# Reading a minibinder interface, mutation by mutation

The target is a PD(D/E)XK endonuclease domain-containing protein from Pseudomonadota, possibly just one domain of it: MKPEYIGEYGEIAVYKELLKQNYEVYRAASKIQEGWDIVVINNDQVIRIQVKTTILENKSTNNSFKIHDNYNILVLVVLSLRDEELSKQDNFYIMTKNEVMKIQGNNKLLSTTSSKGGKCTVIKEISENVNKWNKIKEFKNGKNN

The starting design is a 74-residue minibinder: MLREFEIAEASELAVEDGIVTVEATLDGVRLAIRVSSDVVEIRAFEDPDDPDIVIVVQRTADGRPSAFPVELEN

The site centers on target strands carrying Y26, R27, V39, I41, V46 and R48, bordered by loop residues including A29, W36, D44 and N141. The binder meets it with its third, fourth and fifth strands, its N-terminus and a loop around position 48. Every structure here, and every verdict on binding, comes from computation rather than measurement.

## 1. L2I/E12D

Binder L2 packs against target D44 and V46 and makes a backbone hydrogen bond with D44. Binder E12, also in a loop, has no steady partner. Is L2I/E12D worth making?

Result: Probably, yes. A gain in binding is predicted, and this becomes the running best. I2 keeps the hydrogen bond and lies against target V46 and N141, while D12 stays clear. Isoleucine's branching may fit better, though neither mutation is tested alone.

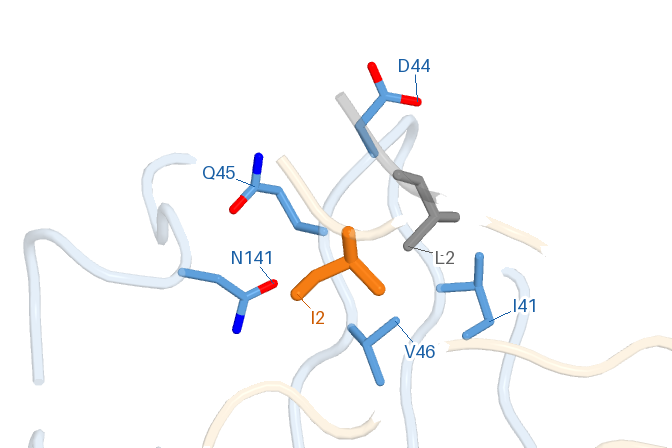
L2I near target D44, V46 and N141, with the old side chain gray, the new one orange and target residues blue. These views use one predicted model apiece and draw its polar contacts as dashes; the text follows the consensus of the predictions, so the two can differ.

## 2. S66L/F68L

Binder S66 and F68, on the fifth strand, both rest on target A29. Is S66L/F68L a stronger binder than the running best?

Result: No, it is predicted to be weaker. L66 still meets target A29, but L68 only grazes A29 and W36. Losing the broad ring may be the cost, although L66 could contribute.

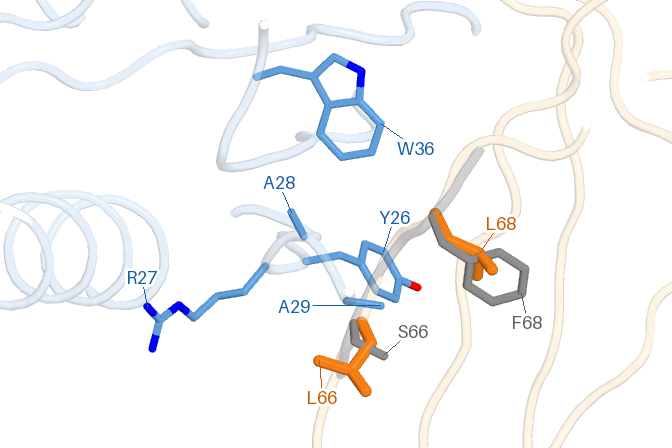
S66L/F68L beside target A29 and W36.

## 3. E6R

Binder E6 sits in a loop with no lasting target contact. Does reversing its charge with E6R help or hurt?

Result: It hurts badly in the prediction. R6 finds no partner either, while binder I2 loses its backbone bond to target D44 and binder I55 leaves target V39. The effect looks indirect, and the contacts do not explain its size.

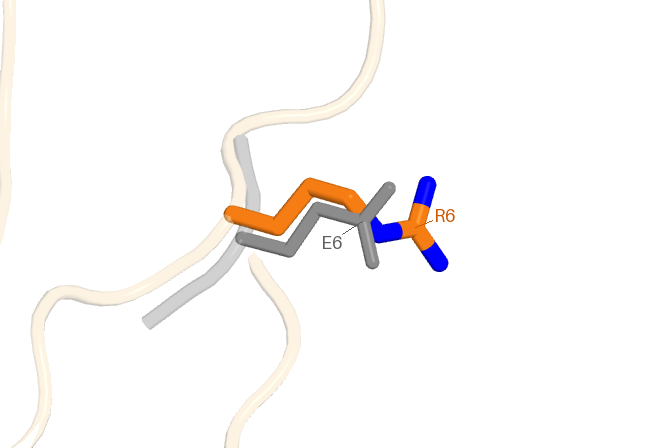
E6R, with no target residue close enough to draw.

## 4. P65F/S66L

On the fifth strand, binder P65 lies against target Y26, and binder S66 against target A29. Is P65F/S66L worthwhile?

Result: Not for binding; no change is expected. Both contacts persist, and F65 adds a backbone hydrogen bond to target R27, plausibly because it has the amide hydrogen proline lacks. Binder I2 loses its hold on target D44 and N141, perhaps offsetting that gain.

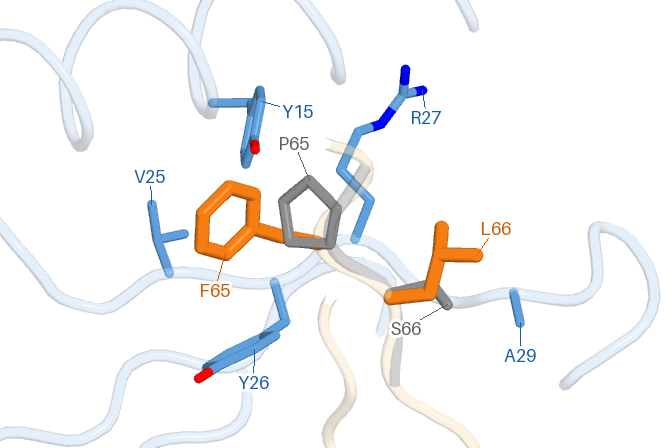
P65F/S66L alongside target Y26, R27 and A29.

## 5. F45M

Binder F45, on the third strand, covers target I41 and V46. Does F45M bind more strongly than the running best?

Result: No, binding is modelled as weaker. M45 reaches the same residues, but the backbone bond between binder I2 and target D44 disappears. A flexible chain probably covers this hydrophobic patch less well than a rigid ring.

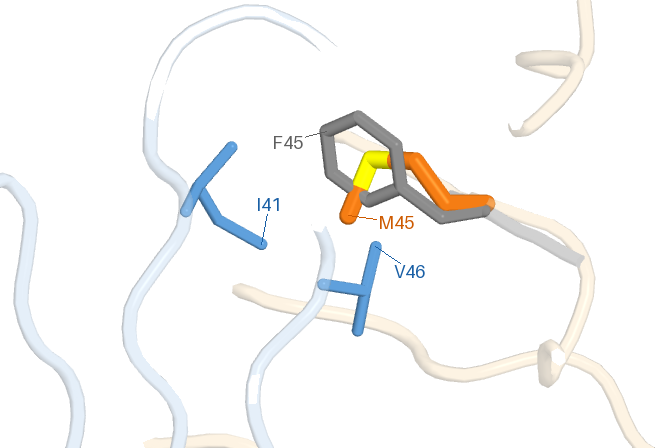
F45M next to target I41 and V46.

## 6. Q58N/S66L

Binder Q58, on the fourth strand, just brushes target Y26, and binder S66 touches target A29. Is Q58N/S66L a help or a hindrance?

Result: A hindrance to predicted binding. N58 and L66 make essentially the old contacts, so the cause is unclear. S66L has yet to appear in an improved variant, but it has always had company.

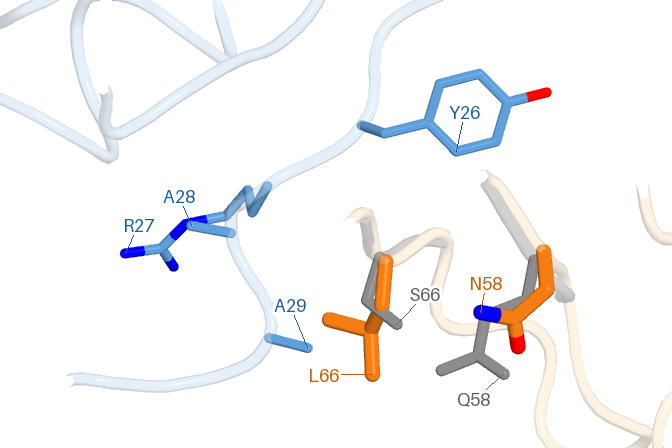
Q58N/S66L near target Y26 and A29.

## 7. F45L/A67L

Binder F45 covers target I41 and V46. Binder A67, on the fifth strand, pairs its backbone with target R27 and A29 and nestles against target W36 and V39. Would F45L/A67L pay off?

Result: Probably not; binding is predicted to fall sharply. No reliable bound arrangement emerges, so new contacts cannot be read. Losing the ring at 45, crowding at 67, or both could be responsible.

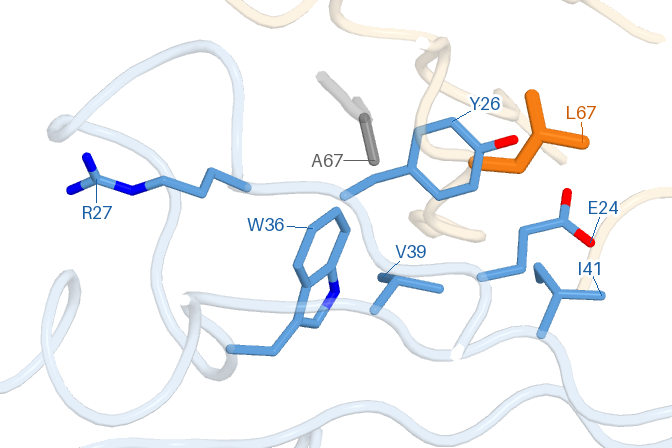
A67L near target R27, W36 and V39, with the variant laid onto the earlier design's pose.

## 8. F45V/D49H

Alongside F45's hydrophobic contacts, binder loop residue D49 forms a salt bridge with target R48 and a hydrogen bond with target N145. Is F45V/D49H stronger than the running best?

Result: No, it is predicted to be far weaker. V45 hardly reaches target I41, and H49 merely leans on target N141. Valine is probably too short, and histidine lacks the negative charge that suits arginine, but their shares cannot be separated.

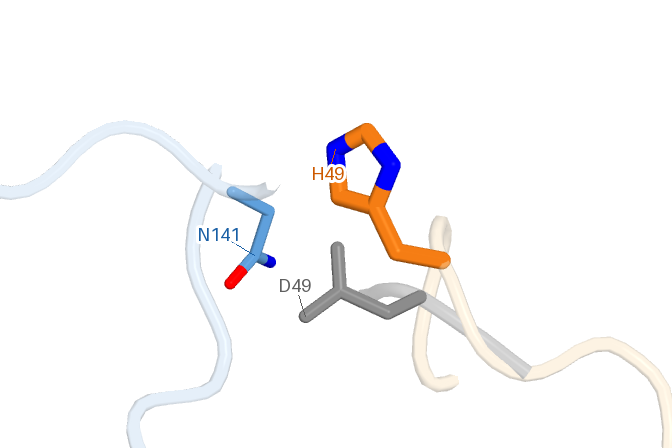
D49H beside target N141, with the old binder laid onto the new pose.

## 9. D47I

Binder loop residue D47 also makes a salt bridge with target R48. Does D47I help or hurt?

Result: It helps predicted binding and becomes the running best. I47 packs against target V46 and R48, and binder D49 gains a hydrogen bond to target N141. Arginine has a hydrocarbon stem as well as a charged tip, and covering that stem and the nearby valine may repay the lost bridge.

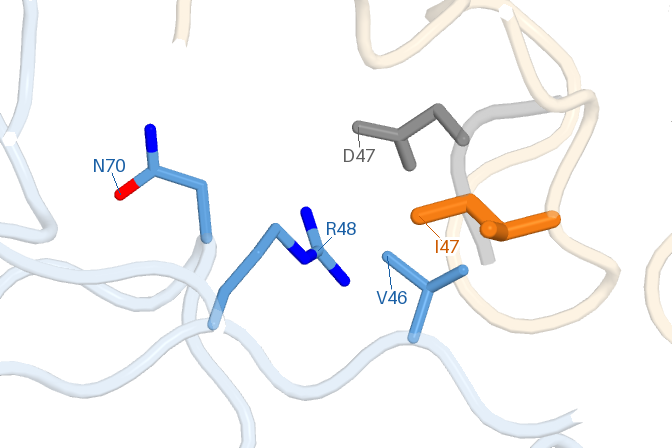
D47I next to target V46 and R48.

## 10. F45Y/D49N

Binder F45 still covers target I41 and V46, while binder D49 now hydrogen bonds to target N72, N141 and the G142 backbone. Is F45Y/D49N worth it?

Result: Probably not; a drop in binding is predicted. Y45 keeps the packing, but N49 retains only the G142 bond, and binder I47 slips off target R48. The loop may need its carboxylate, or tyrosine's hydroxyl may suit the hydrophobic patch poorly.

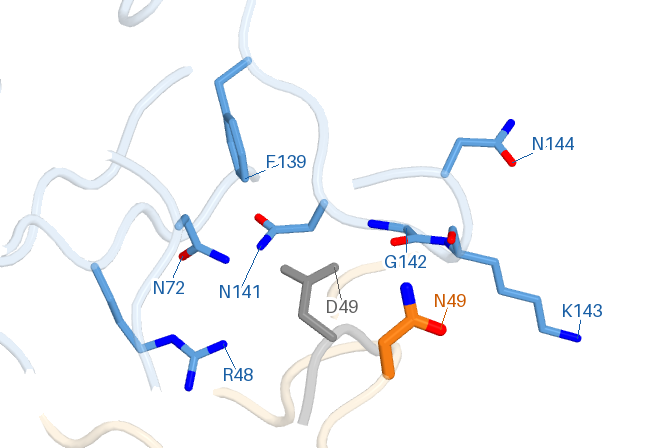
D49N among target R48, N72, N141 and G142.

## 11. D50E/P69K

Binder loop residue D50 has a salt bridge to target R48, and binder P69, on the fifth strand, sits against target Q33 and W36. Does D50E/P69K outbind the running best?

Result: No, it is computed to be weaker. E50 keeps the bridge, but K69 scarcely meets either partner, and binder D49 loses target N141. Proline's compact ring probably suits tryptophan better, though the longer E50 may also disturb its loop.

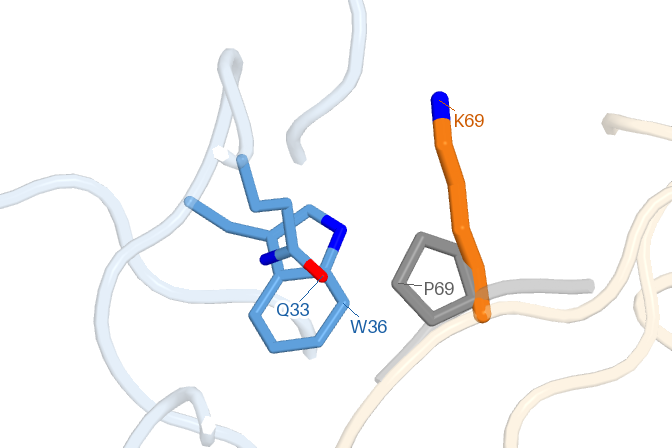
P69K near target Q33 and W36.

## 12. I47M/S66A

Binder I47 rests on target V46 and R48, and binder S66 on target A29. Will I47M/S66A help or hurt?

Result: It is expected to hurt. M47 keeps the same partners, but A66 loses target A29 and only skims Y26 and R27. Binder P48 and D49 both leave target N141. A shifted loop or thinner packing at 66 could explain the decline.

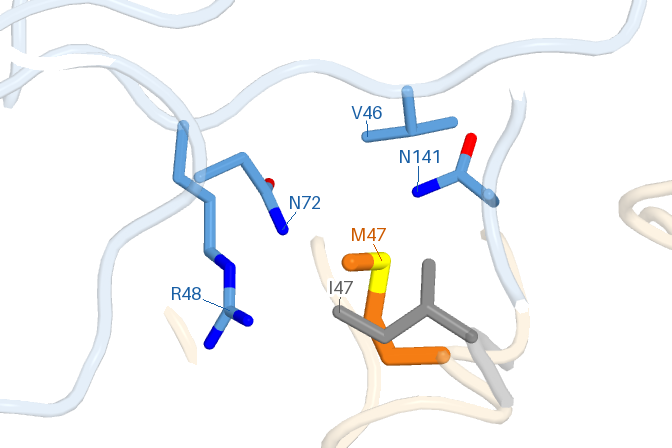
I47M with target V46, R48 and N141.

## 13. I2T/I47Y

Binder I2 now packs against target D44, Q45, V46 and N141, while binder I47 covers target V46 and R48. Is I2T/I47Y a good trade?

Result: Probably not; predicted binding falls steeply. T2 hydrogen bonds to target D44 and N141, and Y47 to target R48 and N70. However, Y47 leaves target V46, and binder D49 loses target N72 and N141. New hydrogen bonds must compete with water and may not repay lost hydrophobic cover.

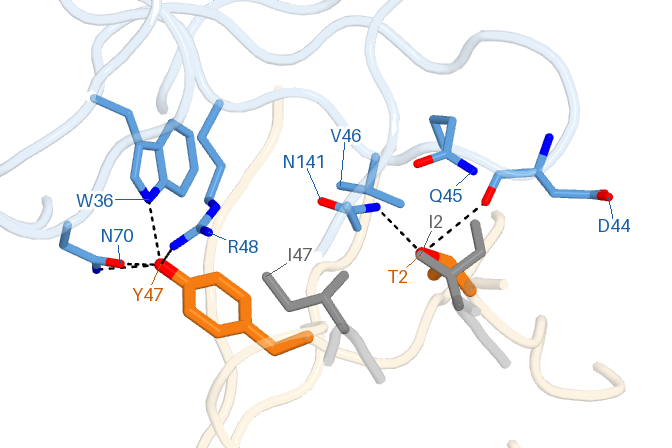
I2T/I47Y around target D44, V46, R48, N70 and N141.

## 14. F45Y/A67P

Binder F45 lies over target I41 and V46, and binder A67 pairs with the backbone of target R27 and A29. Is F45Y/A67P stronger than the running best?

Result: No, it is predicted to be much weaker, with no trustworthy pose. Proline cannot donate a backbone hydrogen bond, so it may break the strand pairing. F45Y still allowed a pose in variant 10, which casts suspicion on P67 without isolating it.

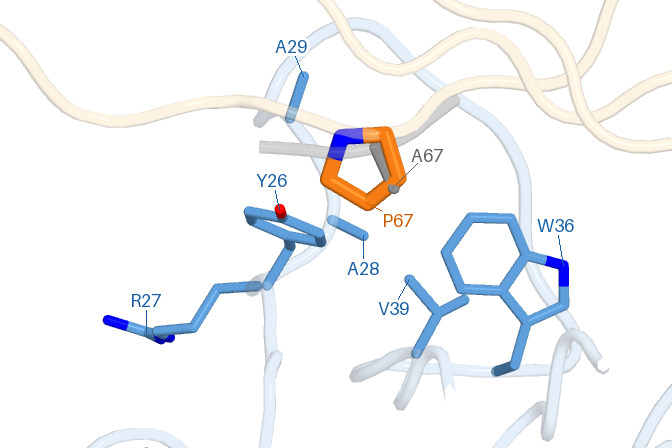
A67P near target R27, A29, W36 and V39.

## 15. P65K/S66T

Binder P65 touches target Y26, and binder S66 touches target A29. Does P65K/S66T help or hurt?

Result: It helps in the prediction, and this is the new running best. Both contacts survive, and K65 adds a hydrogen bond to the backbone of target V25 and backbone pairing with target R27. Threonine also favors strands, so either mutation may contribute. F65 made the R27 bond without a net gain, so that bond is no guarantee.

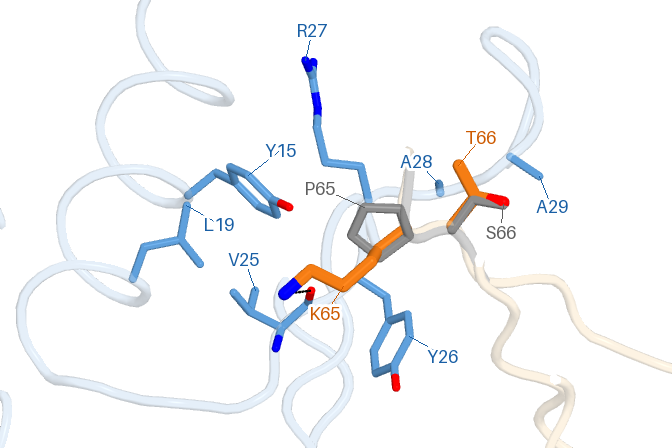
P65K/S66T along target V25, Y26, R27 and A29.

## 16. A67L

Binder A67 tucks its methyl group against target W36 and V39 while pairing with target R27 and A29. Is A67L worth making on its own?

Result: Probably not; a large loss of binding is predicted. L67 spreads onto target Y26, R27 and A28 but loses the backbone bond to A29. Binder I55 leaves target V39, and binder D50 loses its bridge to target R48. Leucine likely wedges the surfaces apart, which could also account for variant 7.

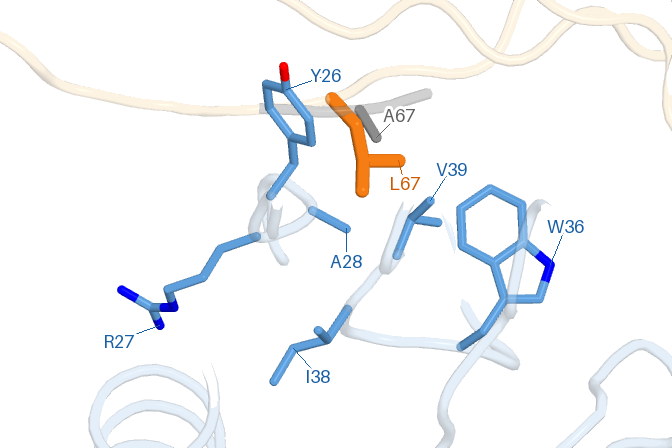
A67L among target Y26, R27, A28, W36 and V39.

## 17. V35I/T60A

Neither binder V35, on the second strand, nor binder T60, on the fourth, steadily touches the target. Is V35I/T60A a stronger binder than the running best?

Result: No, it is modelled as weaker. The new residues also stay clear, yet binder I2 loses target N141, and binder D49 its bonds to target N72 and N141. A subtle change in the fold is possible, but no direct contact explains it.

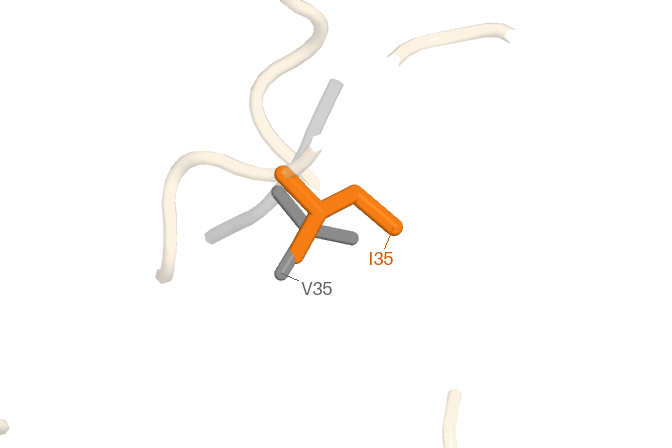
V35I, with no target residue near enough to show.

## 18. V15A/I47D

Binder V15 lies in a loop without a steady partner, and binder I47 packs against target V46 and R48. Does V15A/I47D help or hurt?

Result: Neither; predicted binding is about the same. A15 stays clear, D47 restores the salt bridge to target R48, and binder P48 regains target V46 and R48. This tempers variant 9: isoleucine's advantage may depend on the surrounding sequence, or V15A may mask it. The running best keeps I47.

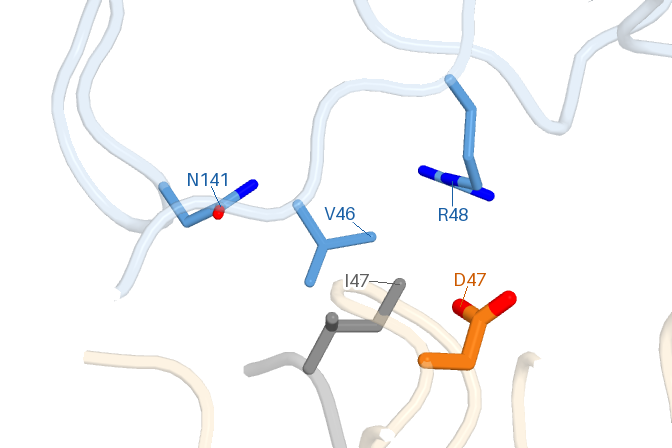
I47D beside target V46 and R48.

## 19. M1S

Binder M1, at the N-terminus, makes only glancing contact with target N141. Is M1S worthwhile?

Result: Not for binding; no change is expected. S1 merely brushes target D44, suggesting that this position contributes little.

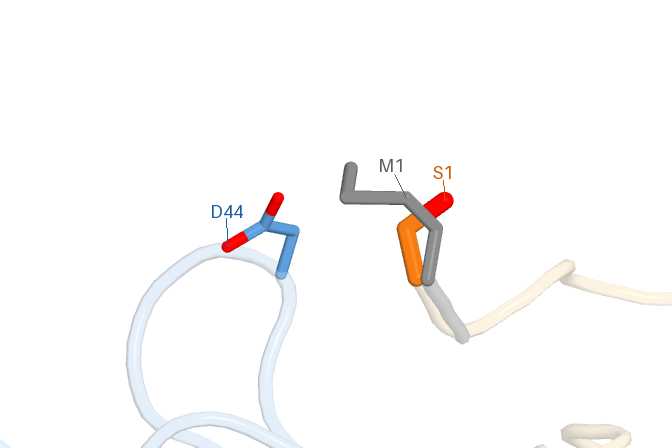
M1S near target D44.

## What this target wants

The best design overall is variant 15, which carries L2I, E12D, D47I, P65K and S66T and is predicted to bind far better than the start, with a confidently modelled interface: MIREFEIAEASDLAVEDGIVTVEATLDGVRLAIRVSSDVVEIRAFEIPDDPDIVIVVQRTADGRKTAFPVELEN

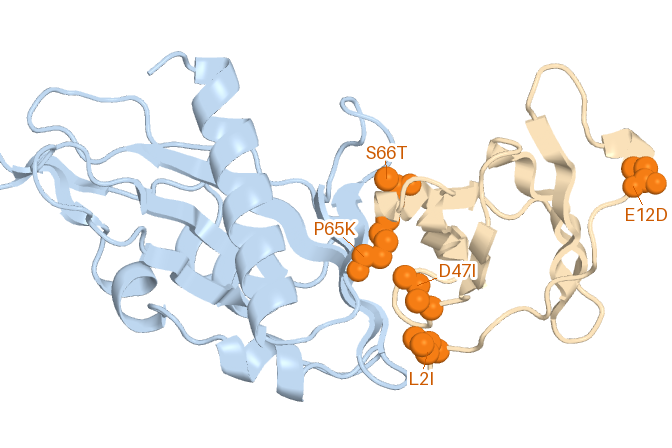
The final complex, with the target pale blue, the binder pale orange and side chains that differ from the start as orange spheres.

The predictions favor a binder strand that pairs with the backbone of target R27 and A29. On the binder, that means a small alanine at 67, with lysine at 65 and threonine at 66 the best combination tried. Binder F68 and P69 continue the packing over target A29, Q33 and W36.

They also favor hydrophobic cover for target Y26, V39, I41 and V46, supplied by binder I2, F45, I47, I55 and V57. Every variant replacing F45 fares worse, whereas position 47 can accept aspartate. At the polar rim, binder D49 and D50 pair with target R48, D49 also bonds to target N72 and N141, and binder R43 pairs with target E24, although that last pairing is never tested.

The predictions argue against leucine at binder position 67 and, less directly, against proline there, removing the charge at 49, or swapping the isoleucines at 2 and 47 together for polar residues. Even positions away from the target deserve care, as E6R shows, and extra contacts do not by themselves mean better predicted binding.